Biochemist: The target is an EfeO-type cupredoxin-like domain-containing protein from the Sinorhizobium/Ensifer group: MRAVILLTMVGTVSASVCHAGERRIGMAGMAYSPSMIEAKVGDMLVFVNDDTQAHNVLIATVGFSTDLGKQDPGSQTTLTVRKSGRFDVECVIHEGMHARVVVRP

The starting design is a 93-residue minibinder: MRIEAEVDGRRYSKEVEPAPERSYEVDENPNDPLIRVYHRVRQATTAAELEAALRAILDAADEVPEYNIRYLARVFKRQAARLGLAGRLRISV

Computed backbone of the complex, before any changes:
Amino acid sequence: MRAVILLTMVGTVSASVCHAGERRIGMAGMAYSPSMIEAKVGDMLVFVNDDTQAHNVLIATVGFSTDLGKQDPGSQTTLTVRKSGRFDVECVIHEGMHARVVVRP
Amino acid sequence: MRIEAEVDGRRYSKEVEPAPERSYEVDENPNDPLIRVYHRVRQATTAAELEAALRAILDAADEVPEYNIRYLARVFKRQAARLGLAGRLRISV
Repeated sequence: MRAVILLTMVGTVSASVCHAGERRIGMAGMAYSPSMIEAKVGDMLVFVNDDTQAHNVLIATVGFSTDLGKQDPGSQTTLTVRKSGRFDVECVIHEGMHARVVVRP
Repeated sequence: MRIEAEVDGRRYSKEVEPAPERSYEVDENPNDPLIRVYHRVRQATTAAELEAALRAILDAADEVPEYNIRYLARVFKRQAARLGLAGRLRISV
């Protein structure tokens, strides 16, 4: 009886509602979710590690290059996109883990 | 960490202290060590170019975090295999 009440009340706190101009990207199951992201210049990409393993966000594309470092489970990191274009995101820890971002004006 | 390389049977070893893990904003920085070396490896189409890319990894190893060195080594091995050079040009980290 007591454990059920705790589970139901706590489970509803996923109110990480992205505001206009924020795009949430989850990292779980060795994948980014979504794996195709549309954004606009000025948007903030919020990478949230929902997995039990560390992950990473590397962008090697010239003009968008960044390495957001190692993200431990439960952490999040943000990236503000400041120009239009296309780039890929990949995790250097887990081969095959990638997403594509398209940024419109 | 220790980086070992082989070029046509000649062996090289470098002990490096990788840079700390960090993050930074997206920018148009073609001189970023990771980005520059990554592209040099991916654009290599000859043994000479790939050997130069190998040296670039070694020269930049203290400017990037350890996991980036390991990533560049994997990118290098894949390129060497694609060019049929894996028996001549090798890296180990």

Where does it sit?

Structural biologist: On target strands and loops around Leu58 to Lys70 and Glu90 to Glu95, using its first and third helices and the loop preceding the first. All structures and outcomes here are computed, with no experiment behind them.

Biochemist: How would arginine in place of the binder's Tyr38 and isoleucine in place of its Tyr67 change engagement?

Structural biologist: They greatly strengthen predicted engagement, making this mutant the baseline. On the first helix, Arg38 still touches target Ala60 and adds a salt bridge to Glu90. On the third, Ile67 gives up tyrosine's hydrogen bond to target Asp67 and lies against Lys70, Val92 and Ile93. Charge pairing and nonpolar packing could both contribute.

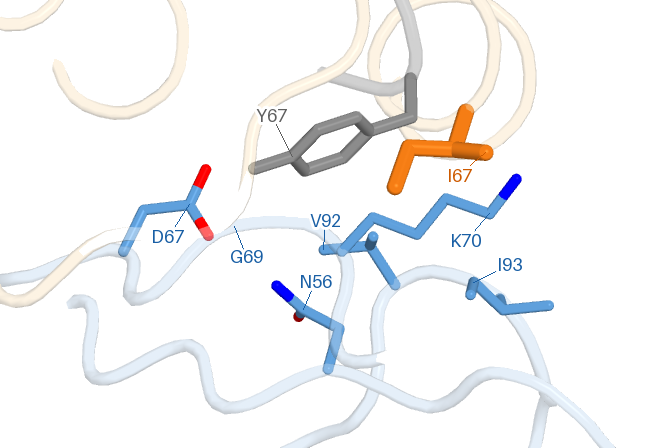
Isoleucine (orange) in place of Tyr67 (gray), with target residues including Asp67, Val92 and Ile93 in blue. These views use one predicted model apiece and draw its polar contacts as dashes; the description keeps to bonds found in a majority of the models.

Biochemist: Is the mutant with tyrosine in place of Val26 and serine in place of Asn29 predicted to strengthen or weaken binding?

Structural biologist: Neither; predicted binding stays about the same, and the baseline stands. In the loop, Tyr26 reaches target Phe64, Leu79 and Arg82, while Ser29 loses a glancing contact with target Ser65. Binder Glu21 and Leu34 also lose contacts, perhaps offsetting the ring's extra packing.

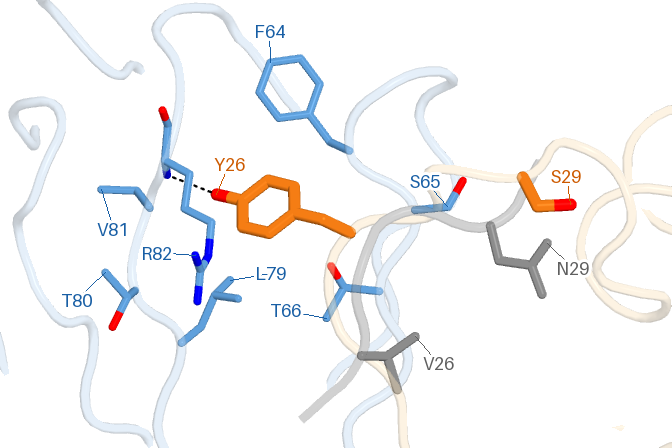
Tyrosine in place of Val26 and serine in place of Asn29 near target Phe64, Leu79 and Arg82, with the old binder overlaid on the new pose.

Biochemist: Do arginine in place of Tyr24 and glutamate in place of His39 weaken binding?

Structural biologist: Yes, severely in the prediction, which finds no reliable placement. Loop residue Tyr24 only grazes the target, whereas His39, on the first helix, rests against target Ala60 and Val62. A charge may suit that nonpolar patch poorly, but either mutation could be responsible.

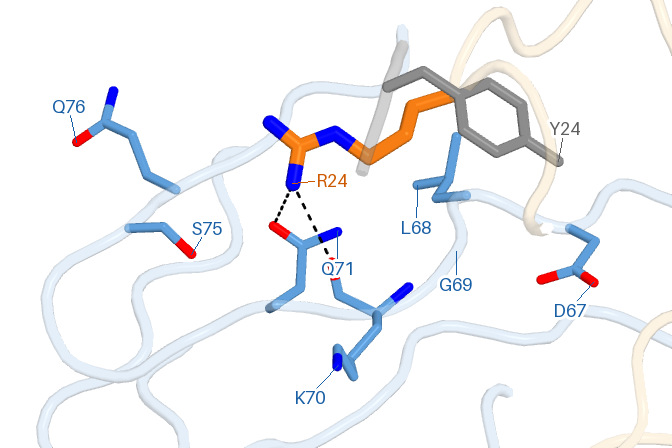
Arginine in place of Tyr24, near target Asp67, Leu68 and Lys70.

Biochemist: How would serine in place of Glu28 and leucine in place of Ile67 change engagement?

Structural biologist: They weaken modelled engagement. In the loop, Ser28 keeps the hydrogen bond to target Ser65's backbone but stops packing against that residue. Leu67, branched differently from isoleucine, retains target Lys70 and Ile93 but loses Val92. Both may loosen the fit.

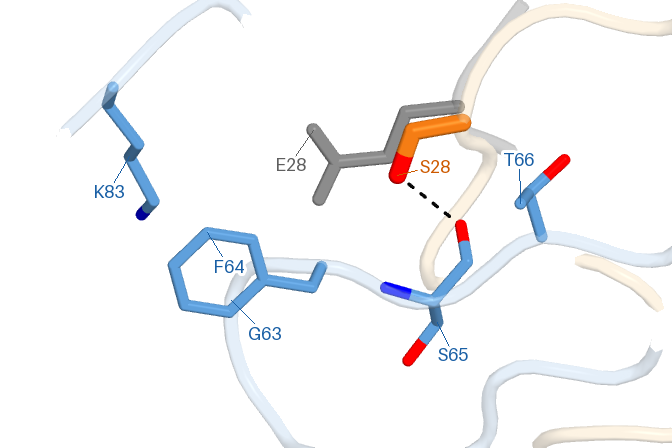
Serine in place of Glu28, near target Phe64 and Ser65.

Biochemist: Would isoleucine in place of Val26, alanine in place of Glu28 and glutamine in place of Tyr71 strengthen or weaken binding?

Structural biologist: They are predicted to weaken it greatly. On the third helix, Tyr71 covers target Leu58, Glu90 and Val92 and hydrogen-bonds to Glu90; glutamine keeps only Val92. Ile26 meets target Ser65 and Thr66, but Ala28 disengages, the binder shifts and its first helix loses packing. Losing the broad ring plausibly contributes.

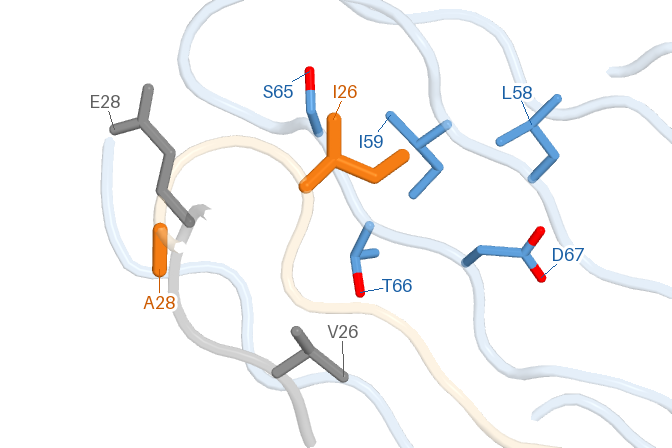
Isoleucine in place of Val26 and alanine in place of Glu28 near target Ser65 and Thr66, with the old binder overlaid on the new pose.

Biochemist: Do phenylalanine in place of Arg38 and glutamine in place of His39 weaken binding?

Structural biologist: Yes, predicted binding falls sharply, with no trustworthy arrangement. Phenylalanine cannot make arginine's salt bridge to target Glu90, and glutamine may fit target Ala60 and Val62 less well than histidine's ring.

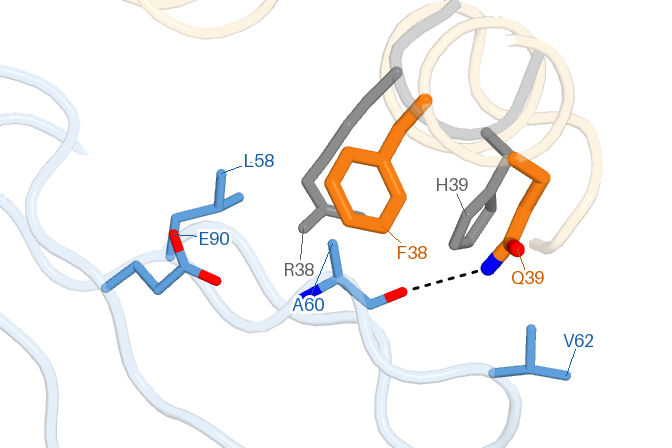
Phenylalanine in place of Arg38 and glutamine in place of His39, near target Ala60, Val62 and Glu90.

Biochemist: How would proline in place of Asp27, asparagine in place of His39 and valine in place of Tyr71 change engagement?

Structural biologist: Computed engagement is far weaker, and the binder's position becomes uncertain. Asp27, in the loop, only brushes target Thr66, though proline could constrain the backbone. The other mutations remove rings that lie against the target, and valine has no hydroxyl for target Glu90.

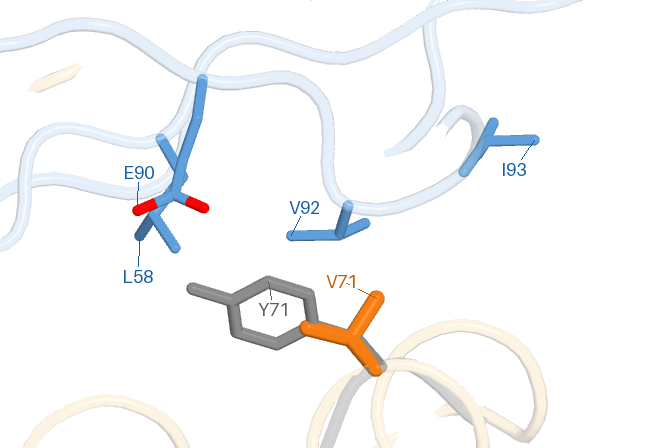
Valine in place of Tyr71 near target Leu58, Glu90 and Val92, with the mutant overlaid on the earlier pose.

Biochemist: Should aspartate in place of Arg22 and arginine in place of Val26 strengthen or weaken binding?

Structural biologist: They are predicted to weaken it drastically, leaving no convincing complex. Both original loop residues merely skim the target between Thr66 and Lys70, so their contacts don't explain the loss. The rearranged charges might.

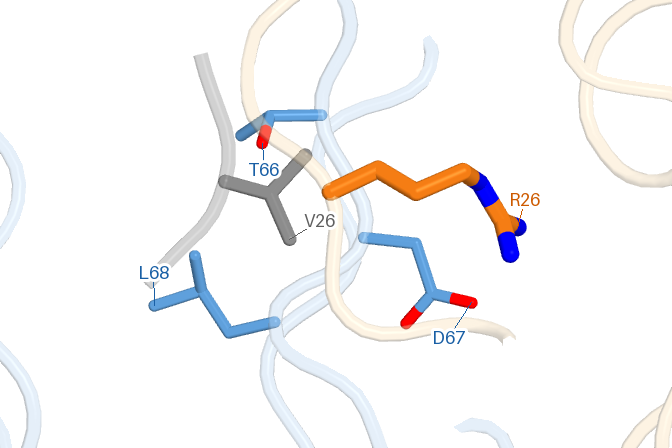
Arginine in place of Val26 near target Thr66, Asp67 and Leu68, with the mutant overlaid on the earlier pose.

Biochemist: Do glutamine in place of Ser23 and phenylalanine in place of Leu89 weaken binding?

Structural biologist: No, they strengthen predicted binding, and both enter the baseline. Where the loop's serine grazes target Leu68, the longer glutamine reaches target Gln71 and hydrogen-bonds to Thr77. Position 89, on the binder's third strand, has no lasting target contact either way, though an indirect contribution is possible.

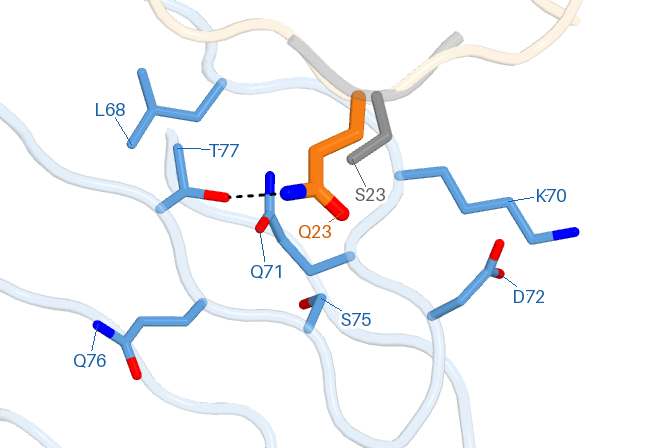
Glutamine in place of Ser23, near target Leu68, Gln71 and Thr77.

Biochemist: How would serine in place of Gln23 and phenylalanine in place of Asp32 change engagement?

Structural biologist: They greatly weaken expected engagement. Serine trades target Gln71 and Thr77 for Leu68, while Phe32 brings a previously free loop position against target Asp67. The binder shifts, and its Arg22 loses a backbone hydrogen bond to target Lys70. The new ring may disturb the loop's seating.

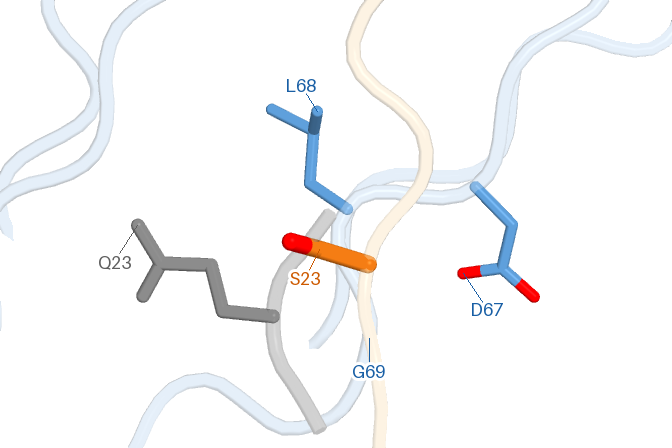
Serine in place of Gln23 near target Asp67, Leu68 and Gly69, with the old binder overlaid on the new pose.

Biochemist: Is binding stronger or weaker with valine in place of Gln23 and alanine in place of Leu34?

Structural biologist: It is predicted to be much weaker, without a dependable pose. Valine's side chain cannot hydrogen-bond to target Thr77, and alanine is probably too short to reproduce Leu34's reach from the first helix to target Leu58 and Asp67.

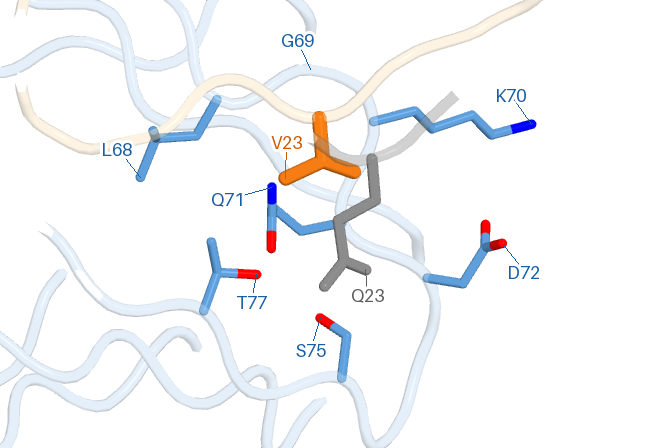
Valine in place of Gln23 near target Gln71 and Thr77, with the mutant overlaid on the earlier pose.

Biochemist: Do arginine in place of Tyr24, glutamate in place of Asp27 and asparagine in place of Arg74 weaken binding?

Structural biologist: Yes, the predicted loss is large, and the new contacts are uncertain. In this baseline, Tyr24 lies along target Leu68 and Gly69, Asp27 pairs with target Arg82, and Arg74 hydrogen-bonds from the third helix to target Val92's backbone. Glutamate preserves the charge, but the tyrosine ring is gone and asparagine may lack the reach.

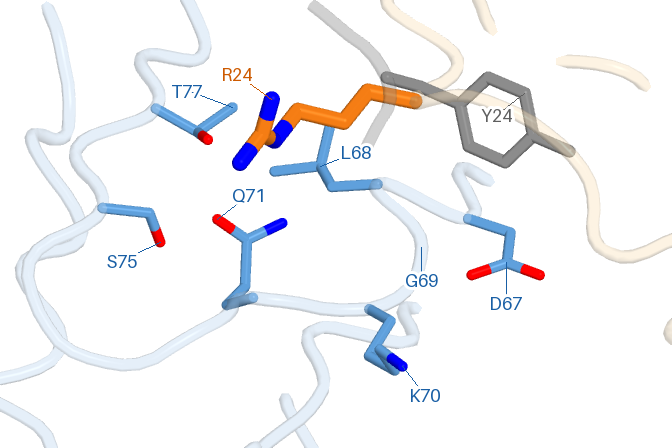
Arginine in place of Tyr24, near target Leu68, Gly69 and Thr77.

Biochemist: How would histidine in place of Gln23, tryptophan in place of Asp27 and aspartate in place of Asn29 change engagement?

Structural biologist: They weaken predicted engagement. His23 hydrogen-bonds to target Lys70's backbone instead of Thr77. Trp27 exchanges a salt bridge for packing against target Phe64, Leu79 and Arg82, and Asp29 loses a backbone hydrogen bond to target Ser65. The added packing apparently fails to compensate.

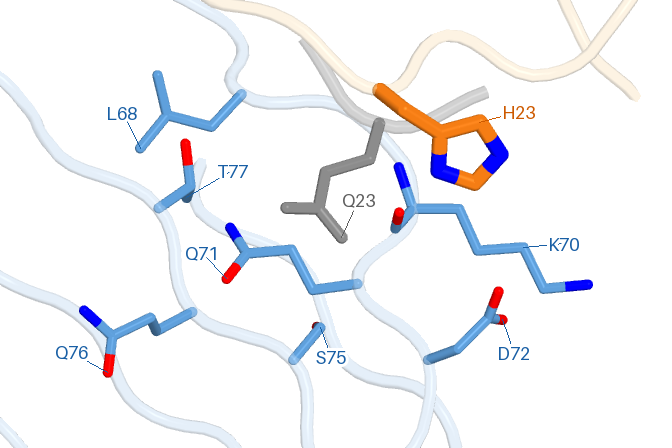
Histidine in place of Gln23, near target Lys70, Gln71 and Thr77.

Biochemist: Would asparagine in place of Gln23, leucine in place of Glu28 and tryptophan in place of Tyr71 strengthen or weaken binding?

Structural biologist: They are predicted to weaken it severely, and no clear placement emerges. Asparagine shortens the reach toward target Thr77, leucine removes a polar group near target Phe64, and tryptophan is bulkier than tyrosine and lacks its hydroxyl for target Glu90. Any of these could matter.

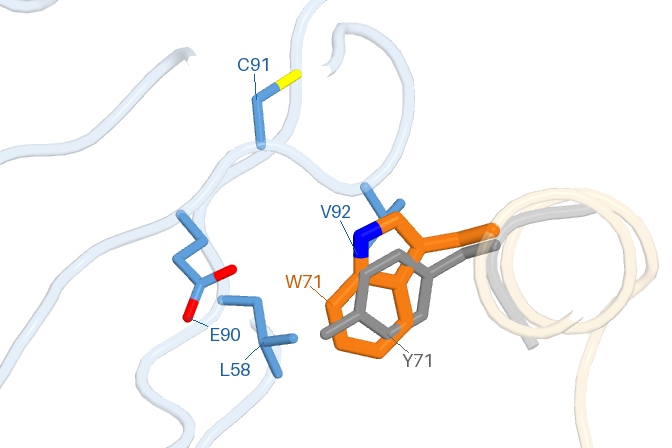
Tryptophan in place of Tyr71, near target Leu58, Glu90 and Val92.

Biochemist: Do serine in place of Gln23, proline in place of Glu25 and glycine in place of Asn29 weaken binding?

Structural biologist: No, they strengthen modelled binding, and all three join the baseline. Ser23 lets go of the target, Pro25 only brushes it, and Gly29 gives up the backbone hydrogen bond to target Ser65. However, binder Val26 gains backbone hydrogen bonds with target Thr66 and Asp67, and binder Tyr24 settles against that aspartate. Rigid proline and flexible glycine may help the loop follow the target strand.

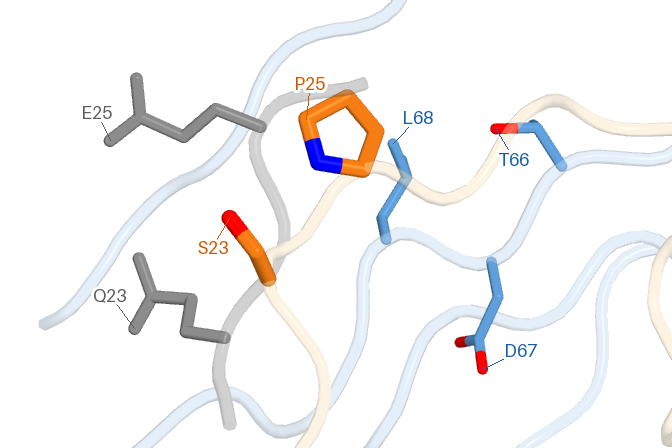
Serine in place of Gln23 and proline in place of Glu25 near target Thr66, Asp67 and Leu68, with the old binder overlaid on the new pose.

Biochemist: How would phenylalanine in place of Asp32 and threonine in place of Ser92 change engagement?

Structural biologist: Predicted engagement drops steeply. Phe32 gains packing against target Ser65 through Asp67, but binder Arg22 loses its salt bridge to that aspartate, and binder Tyr24 leaves target Leu68 and Gly69. Position 92, on the binder's third strand, remains unengaged. The ring may compete with the rest of the loop.

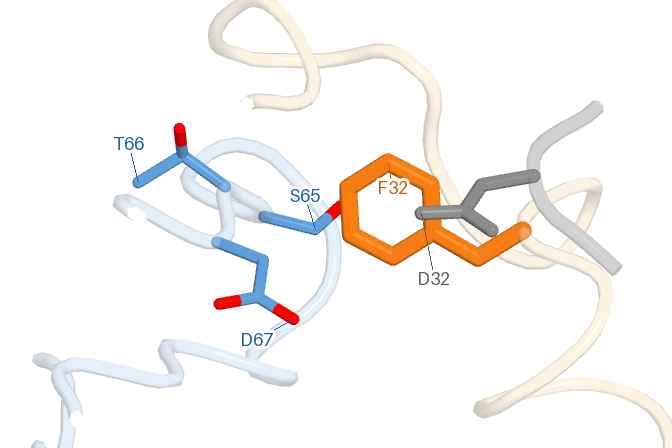
Phenylalanine in place of Asp32, near target Ser65, Thr66 and Asp67.

Biochemist: Should serine in place of Asp27 and methionine in place of Arg38 strengthen or weaken binding?

Structural biologist: They are predicted to weaken it greatly. Uncharged Met38 still touches target Ala60 but loses the bridge to Glu90, which binder Arg42 takes over. Ser27 loosens from target Thr66 and binder Tyr24 loses its packing, so the damage may involve both helix and loop.

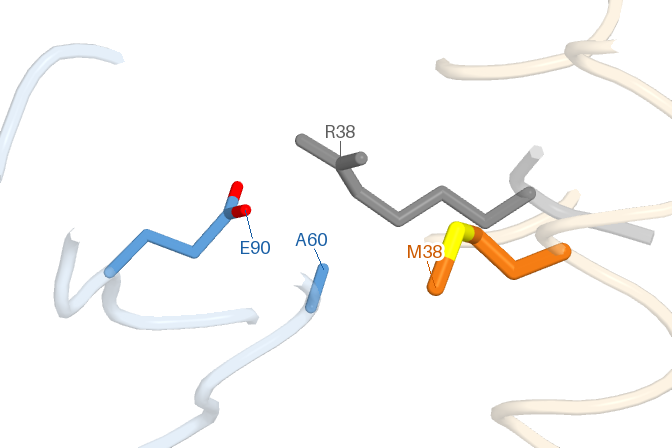
Methionine in place of Arg38, near target Ala60 and Glu90.

Biochemist: Do leucine in place of Val64 and threonine in place of Ser92 weaken binding?

Structural biologist: No, predicted binding looks essentially unaffected, and the baseline stays. These conservative mutations, in a loop and a strand, involve no persistent target contact before or after. Elsewhere, binder Tyr24 loses packing while it and Arg22 gain backbone hydrogen bonds, perhaps an even trade.

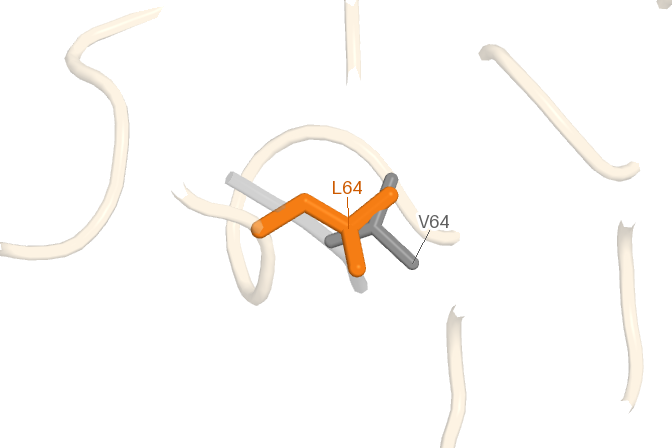
Leucine in place of Val64, with no target residue close enough to draw.

Biochemist: How would phenylalanine in place of Asp32, arginine in place of Lys77 and threonine in place of Ser92 change engagement?

Structural biologist: They weaken computed engagement. Phe32 meets target Leu58 and Ser65 through Asp67, while the binder again loses Arg22's salt bridge and some Tyr24 packing. The decline is smaller with Arg77 than without it, which contacts don't explain: that third-helix position has no steady partner on the target.

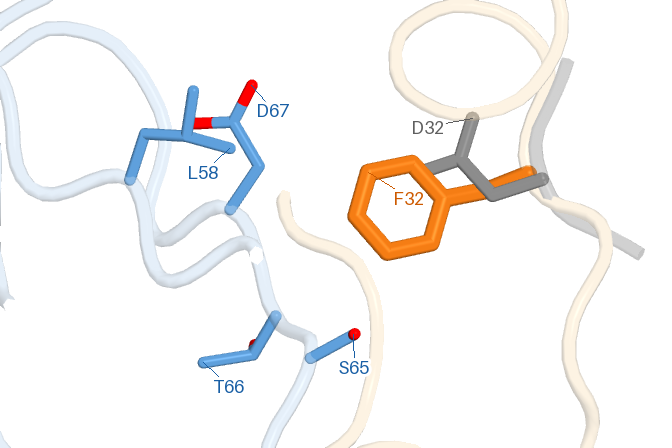
Phenylalanine in place of Asp32, near target Leu58, Ser65, Thr66 and Asp67.

Biochemist: Which design comes out best?

Structural biologist: The current baseline, carrying Pro25, Gly29, Arg38, Ile67 and Phe89, with position 23 back to serine. Its interface is confidently modelled, and its predicted binding is far better than the starting design's: MRIEAEVDGRRYSKEVEPAPERSYPVDEGPNDPLIRVRHRVRQATTAAELEAALRAILDAADEVPEINIRYLARVFKRQAARLGLAGRFRISV

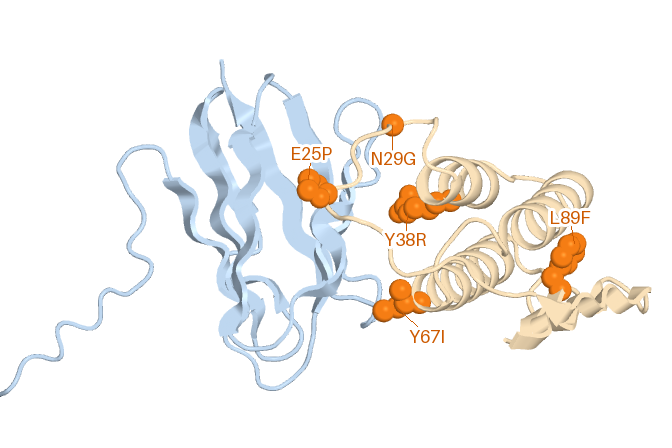
The final complex, with the target pale blue, the binder pale orange and side chains that differ from the start as orange spheres.

Biochemist: What does this target want from a binder?

Structural biologist: The predictions favor nonpolar packing supported by well-placed polar partners. On the first helix, that means aliphatic Leu34 and Ile35 against target Leu58 and Ala60, positive Arg38 for target Glu90, and His39's ring against target Ala60 and Val62. On the third, it means branched Ile67 on target Val92 and Ile93, Tyr71 spanning target Leu58 and Val92 while hydrogen-bonding to Glu90, and long Arg74 reaching target Val92's backbone.

They also favor a loop that follows target Thr66 to Gly69, using binder Arg22's charge, Tyr24's ring and Val26's backbone, possibly shaped by Pro25 and Gly29. They disfavor mutants that put phenylalanine at binder position 32 or replace Arg38, His39 or Tyr71, although those mutations always come with others, so individual blame remains an inference.